# Changes to a minibinder against a bacterial DUF1257 protein

The target was a bacterial DUF1257 domain-containing protein.

Target sequence: MSHFTSIKTQIVEKEYLKQALTHLGYSYQEGNVQIRGYAGNRTSVEIKVVTNNPSYDIGFYKVGNAYEIVADWWGIDDIQQEQFLQQLNQRYAYNAARAKLEAQGFSLVSEEVQEGERIHLVLRRIV

Starting binder sequence: MKKIGDVSIRRTKDGSLEITLTINPNKYSPNEVLEGLDEVVEEAEKLAKKKGSKDIELTMILDGKTVKVIKKVR

The predicted pose of the binder on its target:
Amino acid sequence: MSHFTSIKTQIVEKEYLKQALTHLGYSYQEGNVQIRGYAGNRTSVEIKVVTNNPSYDIGFYKVGNAYEIVADWWGIDDIQQEQFLQQLNQRYAYNAARAKLEAQGFSLVSEEVQEGERIHLVLRRIV
Amino acid sequence: MKKIGDVSIRRTKDGSLEITLTINPNKYSPNEVLEGLDEVVEEAEKLAKKKGSKDIELTMILDGKTVKVIKKVR
């Protein structure tokens, strides 16, 4: 049995996922790539995120309409699973919400990061 | 309207409709956020047209970052 685990998400749009990864400071590879785990085990994913442990990666692959996160978390000590998912969901939701509002005719007025990493989004529609 | 956070609505003396929406992403999934946002925008558009507002300014506060955008109503 591999040590890889899979976590379901509500992340649907690859572009907003990639924007979230970039914002959080992660490097990633896209395509038909393999992630690494315990004892040199490998599995195929669509997006590979490297970690500080050169033998362990985090991956994303679509199951149905949404991405799942695949990793062997035992060997990953610079990224905590729960915090990674929380930060990813926050950035993804921001990207998706902004894109949705812009598609509905809203224009960006300002964007700022406030203490506690709260996103304060001001959107304006001029009649 | 599905609650995804705190919503306040006011009309400025200049005739704009200002909406502030504060969302705690730890309480709501991405899908819940997006669905709730659709409802807030739909109600804001109805109110803006009923009141003859010139624009809608929506302030959405999501943990860690502020984005301000403007959408023309008419």
């Amino acid at each position: 049995m591999s040590h890889f685990t899979s976590i379901k998400t509500q992340i649907v749009e690859k572009e907003y996922l990639k924007q979230a990864l970039t914002h959080l400071g992660y490097s990633y590879q896209e395509g038909n790539v393999q992630i690494r785990g315990y004892a040199g085990n490998r599995t195929s994913v669509e997006i590979k995120v490297v970690t500080n442990n050169p033998s362990y990666d985090i991956g994303f692959y679509k199951v149905g309409n949404a991405y799942e996160i695949v990793a062997d978390w035992w060997g990953i000590d610079d990224i905590q699973q729960e915090q990674f998912l929380q930060q990813l969901n926050q950035r993804y939701a921001y990207n998706a919400a902004r894109a949705k509002l812009e598609a509905q005719g809203f224009s960006l007025v300002s964007e700022e990061v406030q203490e506690g990493e709260r996103i304060h989004l001001v959107l304006r529609r001029i009649v | 309207m599905k609650k995804i956070g705190d919503v306040s609505i006011r009309r400025t003396k200049d005739g704009s409709l200002e909406i502030t929406l504060t969302i705690n992403p730890n309480k709501y999934s991405p899908n819940e956020v997006l669905e709730g946002l659709d409802e807030v925008v739909e109600e804001a558009e109805k109110l803006a047209k009923k009141k003859g507002s010139k624009d809608i300014e929506l302030t959405m506060i999501l943990d860690g970052k502020t984005v301000k955008v403007i959408k023309k109503v008419r």

All structures and binding outcomes described here were predicted by computation, not measured.

## The binder's first helix

The first mutant combined L37S and K71R. The binder's helical Leu37 lay against target Ala97 and Leu101, while its loop residue Lys71 had no consistent partner. Modeling suggested that, with these changes, the binder lost a great deal of affinity. It could not be placed reliably on the target, so no new contacts could be read. Small, polar serine may have left a hydrophobic patch uncovered, but the changes were not tested separately. The starting design remained the running best.

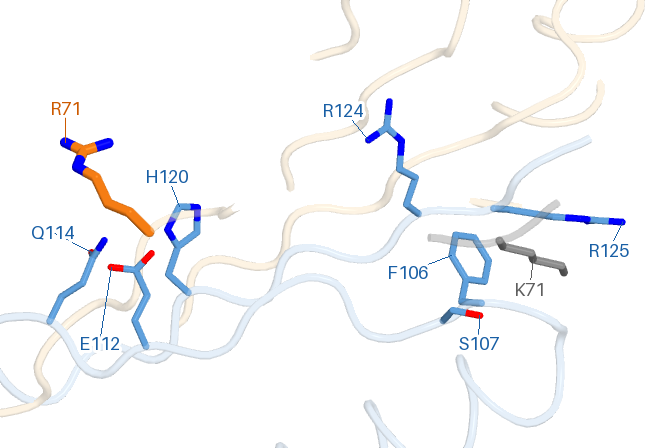
K71R laid onto the earlier pose near target Phe106, Arg124 and Arg125, with the old side chain gray, the new one orange and target residues blue. Dashes in these pictures mark polar contacts in a single prediction; some don't hold up in repeat predictions, and the text doesn't count them.

## The pairing strand and the loop after it

D63S removed a negative charge from the binder's loop, where Asp63 rested against target Arg118. Its predicted effect was to leave binding about as it was. Ser63 still touched that arginine, suggesting that the contact did not depend on charge. The change was not kept.

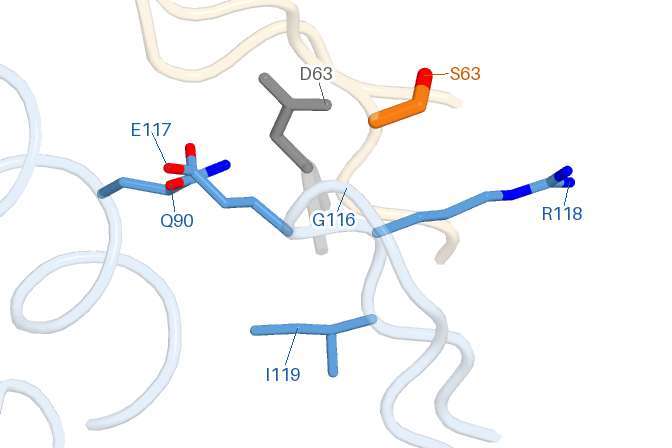
D63S beside target Gln90, Glu117 and Arg118.

I61Q altered the binder's third strand, which paired with a target strand and placed Ile61 against target Arg118 and His120. The change seemed to do little to predicted binding. Gln61 kept both neighbors and added hydrogen bonds to target His120 and the Ile119 backbone. Elsewhere, binder Glu45 lost its salt bridge to target Arg125, and binder Lys54 its backbone bond to target Val127. Gains and losses may have canceled, and isoleucine stayed.

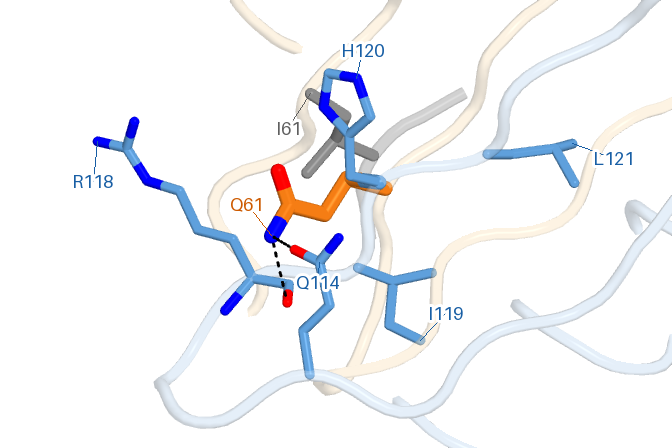
I61Q with target Arg118, Ile119 and His120.

M60V shortened the binder's Met60, which touched target Ala97 and Leu121 and shared a backbone hydrogen bond with the latter. The computed verdict on binding was neutral. Val60 kept both interactions with Leu121 but no longer reached Ala97, while binder Leu58 met target Leu101. Valine is hydrophobic and suits strands, which probably made it an adequate substitute. It was not carried forward.

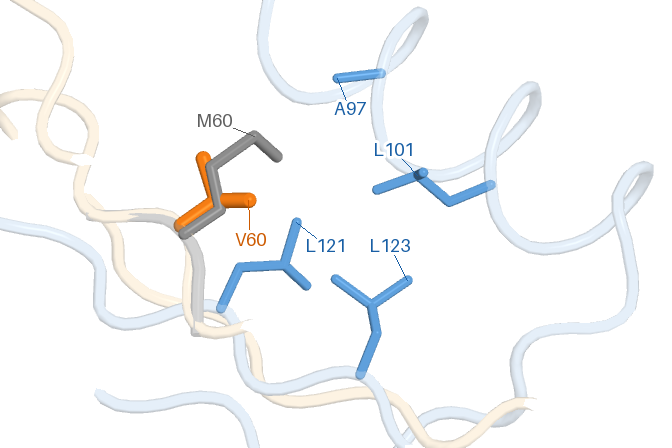
M60V among target Ala97, Leu101, Leu121 and Leu123.

K71Y put an aromatic ring in place of the binder's Lys71, which had no lasting target contact. Modeling suggested that the binder lost affinity. Tyr71 reached target Phe106, and the binder shifted, gaining contacts that included its Met60 with target Tyr94. These additions did not explain the loss, and the running best was unchanged.

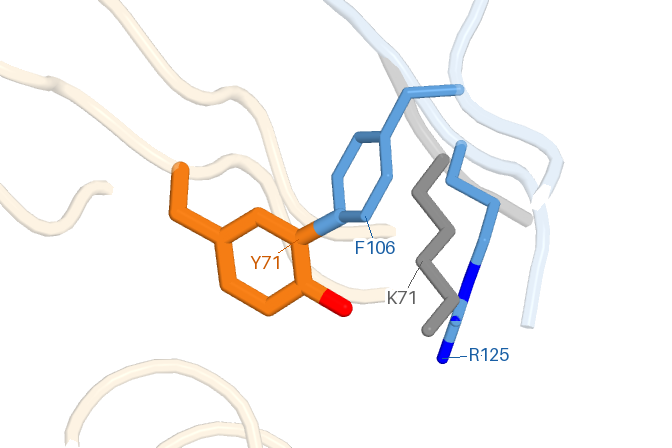
K71Y near target Phe106 and Arg125, with the old binder laid onto the new pose.

The next mutant paired M60D with K65W. Binder Met60 sat against target Ala97 and Leu121, whereas binder Lys65 only grazed target Glu117 and Arg118. What the pair did to predicted binding was weaken it. Neither new residue held a target contact, and in the shifted pose binder Asp38 let go of target Lys100 and Gln104. A charge at a hydrophobic site that had accepted valine was a plausible cause, though the tryptophan could have contributed. Both were dropped.

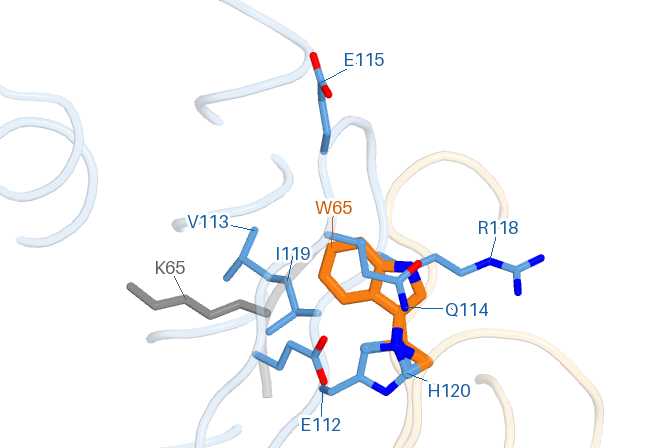
K65W near target Gln114, Arg118 and His120, with the old binder laid onto the new pose.

## The helix face

V33I enlarged the binder's Val33, a helix residue without a stable target contact. The change seemed to help predicted binding. Ile33 just brushed target Ala93. The extra carbon may have filled a little space beside that small hydrophobic residue, although so light a touch was thin evidence. This mutant became the running best.

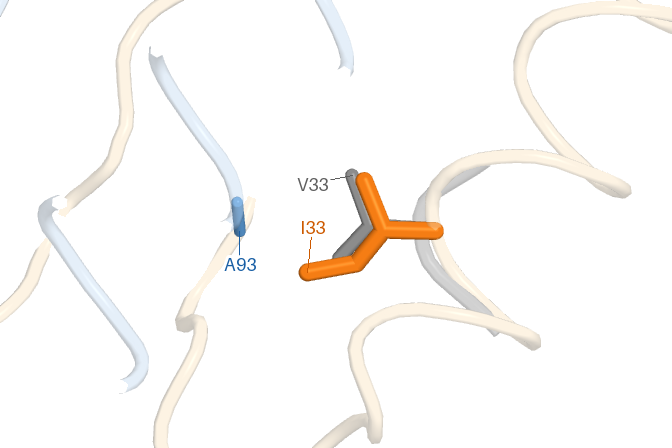
V33I beside target Ala93.

V41I and K71F were then added together. Binder Val41 leaned on target Phe106, and binder Lys71 still lacked a regular partner. For this pair, the modeled verdict was neutral. Ile41 met target Leu101 instead, and Phe71 skimmed Phe106. The pose shifted, with binder Ser29 and Asn31 losing hydrogen bonds to target Gln10 as binder Asn26 gained one to target Asn89. This looked like an even exchange, and neither change was kept.

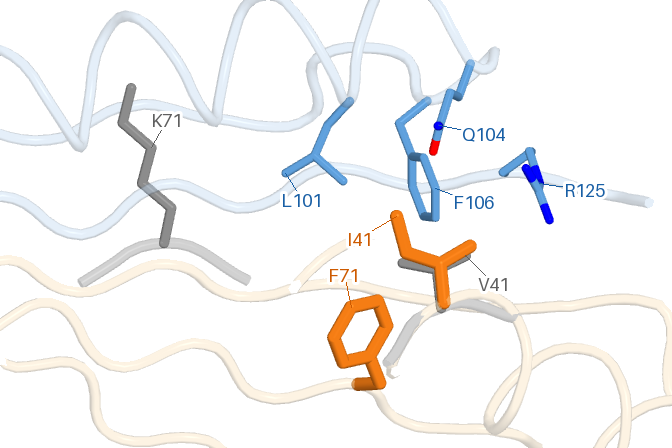
K71F and V41I with target Leu101, Gln104, Phe106 and Arg125, the old binder laid onto the new pose.

## Around the arginines of the target strand

D55E and K68E came next. Binder Asp55 formed a salt bridge with target Arg124, while binder Lys68 made no persistent contact. Modeling suggested that the binder gained affinity with these changes. Glu55 lay against Arg124 without the salt bridge, and Glu68 found no steady partner. The pose shifted, bringing binder Met60 to target Leu101, and binder Pro25 and Asn26 to target Asn89, at the cost of hydrogen bonds to target Gln10. The new seating may have been responsible, but neither change could be credited alone. Both joined V33I in the running best.

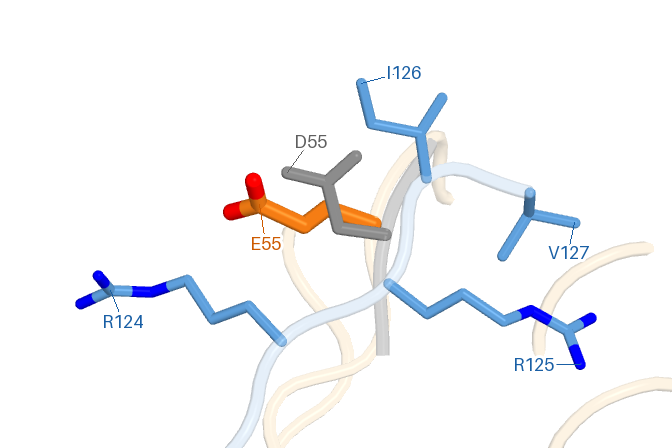
D55E with target Arg124, Arg125, Ile126 and Val127.

T22R changed the binder's second strand, where Thr22 lightly touched target Arg118. In the prediction, it left binding much as before. Arg22 brought a positive charge close to that arginine, while binder Glu55 gained a salt bridge to target Arg124. Any repulsion was perhaps weak or offset. Threonine was retained.

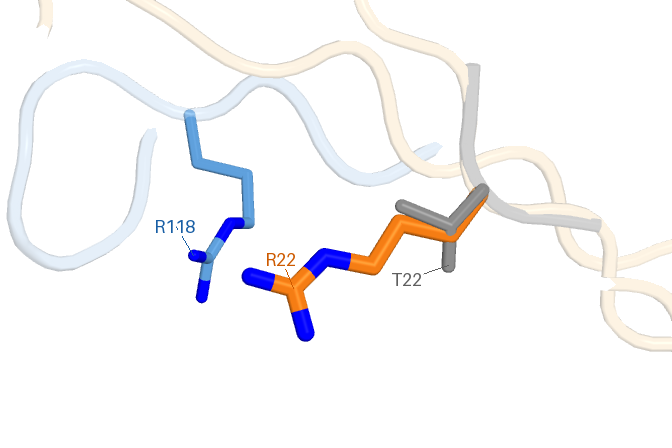
T22R beside target Arg118.

K54M and I56Y altered the start of the pairing strand. Binder Lys54 and Ile56 made backbone hydrogen bonds with target Val127 and Arg125, respectively, and Ile56 also nestled against target Phe106 and Val127. The changes seemed to hurt predicted binding. The binder adopted a different pose, in which neither new residue kept a target contact. Tyrosine may have been too bulky to preserve the strand pairing, though its effect was not isolated. The mutant was set aside.

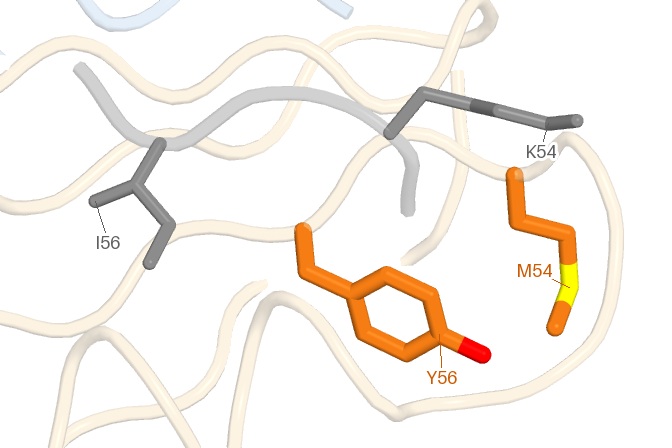
I56Y and K54M, with the old binder laid onto the new pose and no target residue near enough to draw.

E57K reversed the charge of binder Glu57, which touched target Val122 and formed a salt bridge with target Arg124. The computed binding verdict was unfavorable. Lys57 kept only Val122, and the shifted binder lost its contacts with target Asn89. Replacing attraction to the arginine with a like charge was the probable cause, and glutamate stayed.

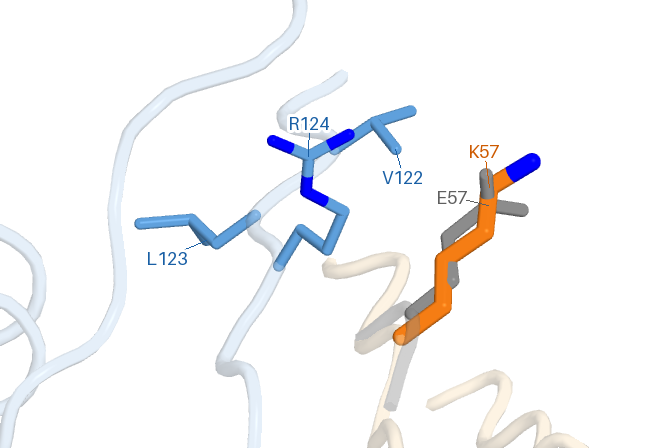
E57K with target Val122, Leu123 and Arg124.

## The helix and outlying positions

V41H was combined with S53W. Binder Val41 contacted target Phe106, and binder Ser53 only just reached target Val127. Modeling suggested that the binder roughly retained its affinity. His41 kept Phe106 and hydrogen-bonded to target Gln104 and Arg125, while Trp53 remained marginal. Binder Glu45 no longer lay against Arg125, which may have offset the new bonds. Neither change was adopted.

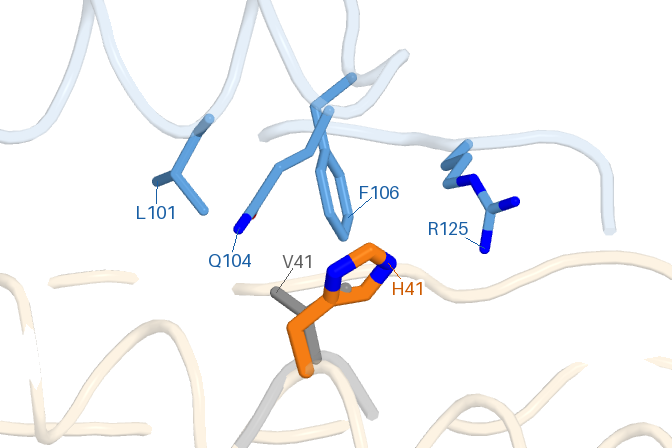
V41H among target Leu101, Gln104, Phe106 and Arg125.

L37M replaced the binder's Leu37, which in the running best rested on target Ala97. Its predicted effect was to weaken binding. Met37 touched target Ala97, Lys100 and Leu101, but binder Met60 lost its own contact with Leu101. The longer, more flexible side chain may have competed for that space and fitted less snugly than leucine. The change was discarded.

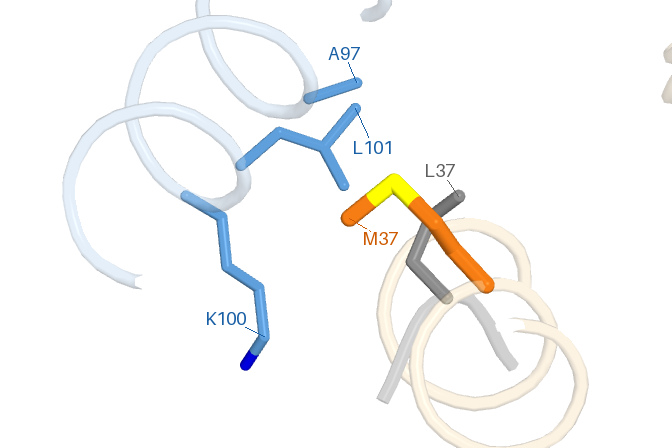
L37M against target Ala97, Lys100 and Leu101.

T12A trimmed Thr12, which sat in the binder's first strand with no regular target contact. The change seemed to do essentially nothing to modeled binding. Ala12 had no partner either, as expected for a position away from the interface. The running best stood.

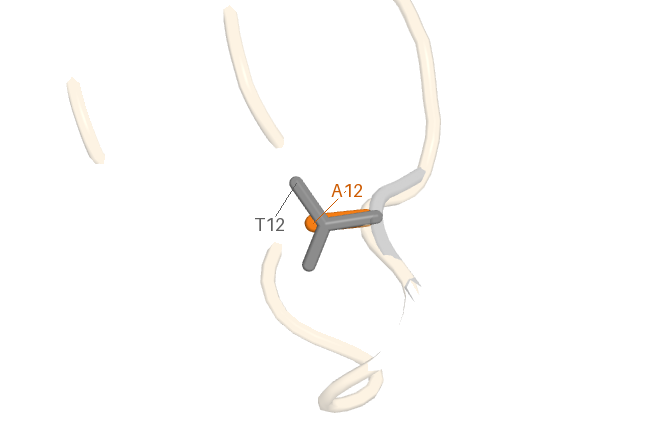
T12A, with no target residue close enough to be shown.

L37Y was tried with D63H. Binder Leu37 touched target Ala97, and binder Asp63 by now only brushed target Gln90 and Arg118. The predicted binding verdict was strongly unfavorable. Tyr37 reached target Ala97 and Leu101, while His63 stayed peripheral. Binder Asp38, Ala48 and Met60 lost their packing against target Lys100, Val127 and Leu101, respectively. Crowding by the ring would fit the other results at position 37, although histidine's share was unknown. Neither change was kept.

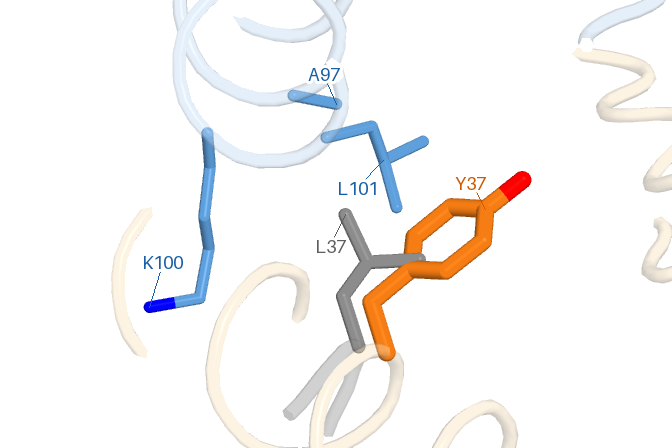
L37Y against target Ala97, Lys100 and Leu101.

## The whole interface

The best design overall carried V33I, D55E and K68E. It was predicted to bind far better than the starting design, and its interface was modeled with confidence.

Final binder sequence: MKKIGDVSIRRTKDGSLEITLTINPNKYSPNEILEGLDEVVEEAEKLAKKKGSKEIELTMILDGKTVEVIKKVR

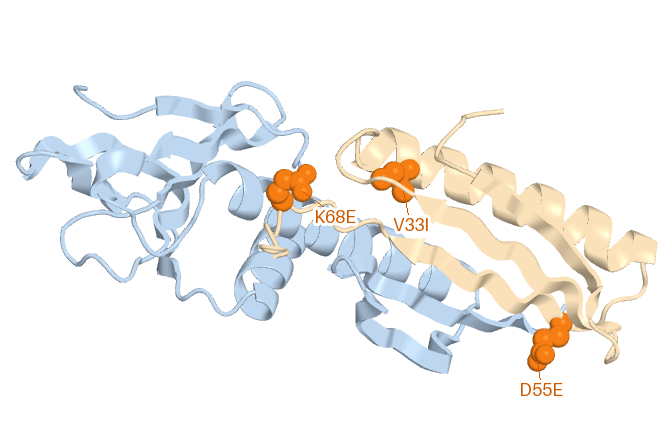
The final complex, with the target pale blue, the binder pale orange and the side chains changed by V33I, D55E and K68E as orange spheres.

The predictions favored a binder that paired its backbone with the target from Ile119 to Val127, through binder residues 54, 56, 58, 60 and 62. Along that stretch, the hydrophobic Ile56, Leu58, Met60 and Leu62 covered target Phe106, Leu101, Ala97, Leu121 and Tyr94. An acidic side chain was favored at binder position 57, opposite target Arg124. Glutamates at binder positions 55 and 68 were favored too, though tested only as a pair.

On the binder's helix, the predictions favored isoleucine at 33, near target Ala93, and leucine at 37, against target Ala97. Binder Asp38 and Glu45 supplied salt bridges to target Lys100 and Arg125, but were never varied. Binder positions 12, 22 and 61 tolerated the substitutions tried, as did 60 with valine and 63 with serine, all without predicted gain.

The predictions argued against lysine at binder position 57, tyrosine at 71 and every mutant that replaced Leu37. With less certainty, since these came from paired changes, they also disfavored aspartate at 60 and a bulky ring at 56. Extra contacts alone were a poor guide to predicted affinity, particularly when existing ones were lost in exchange.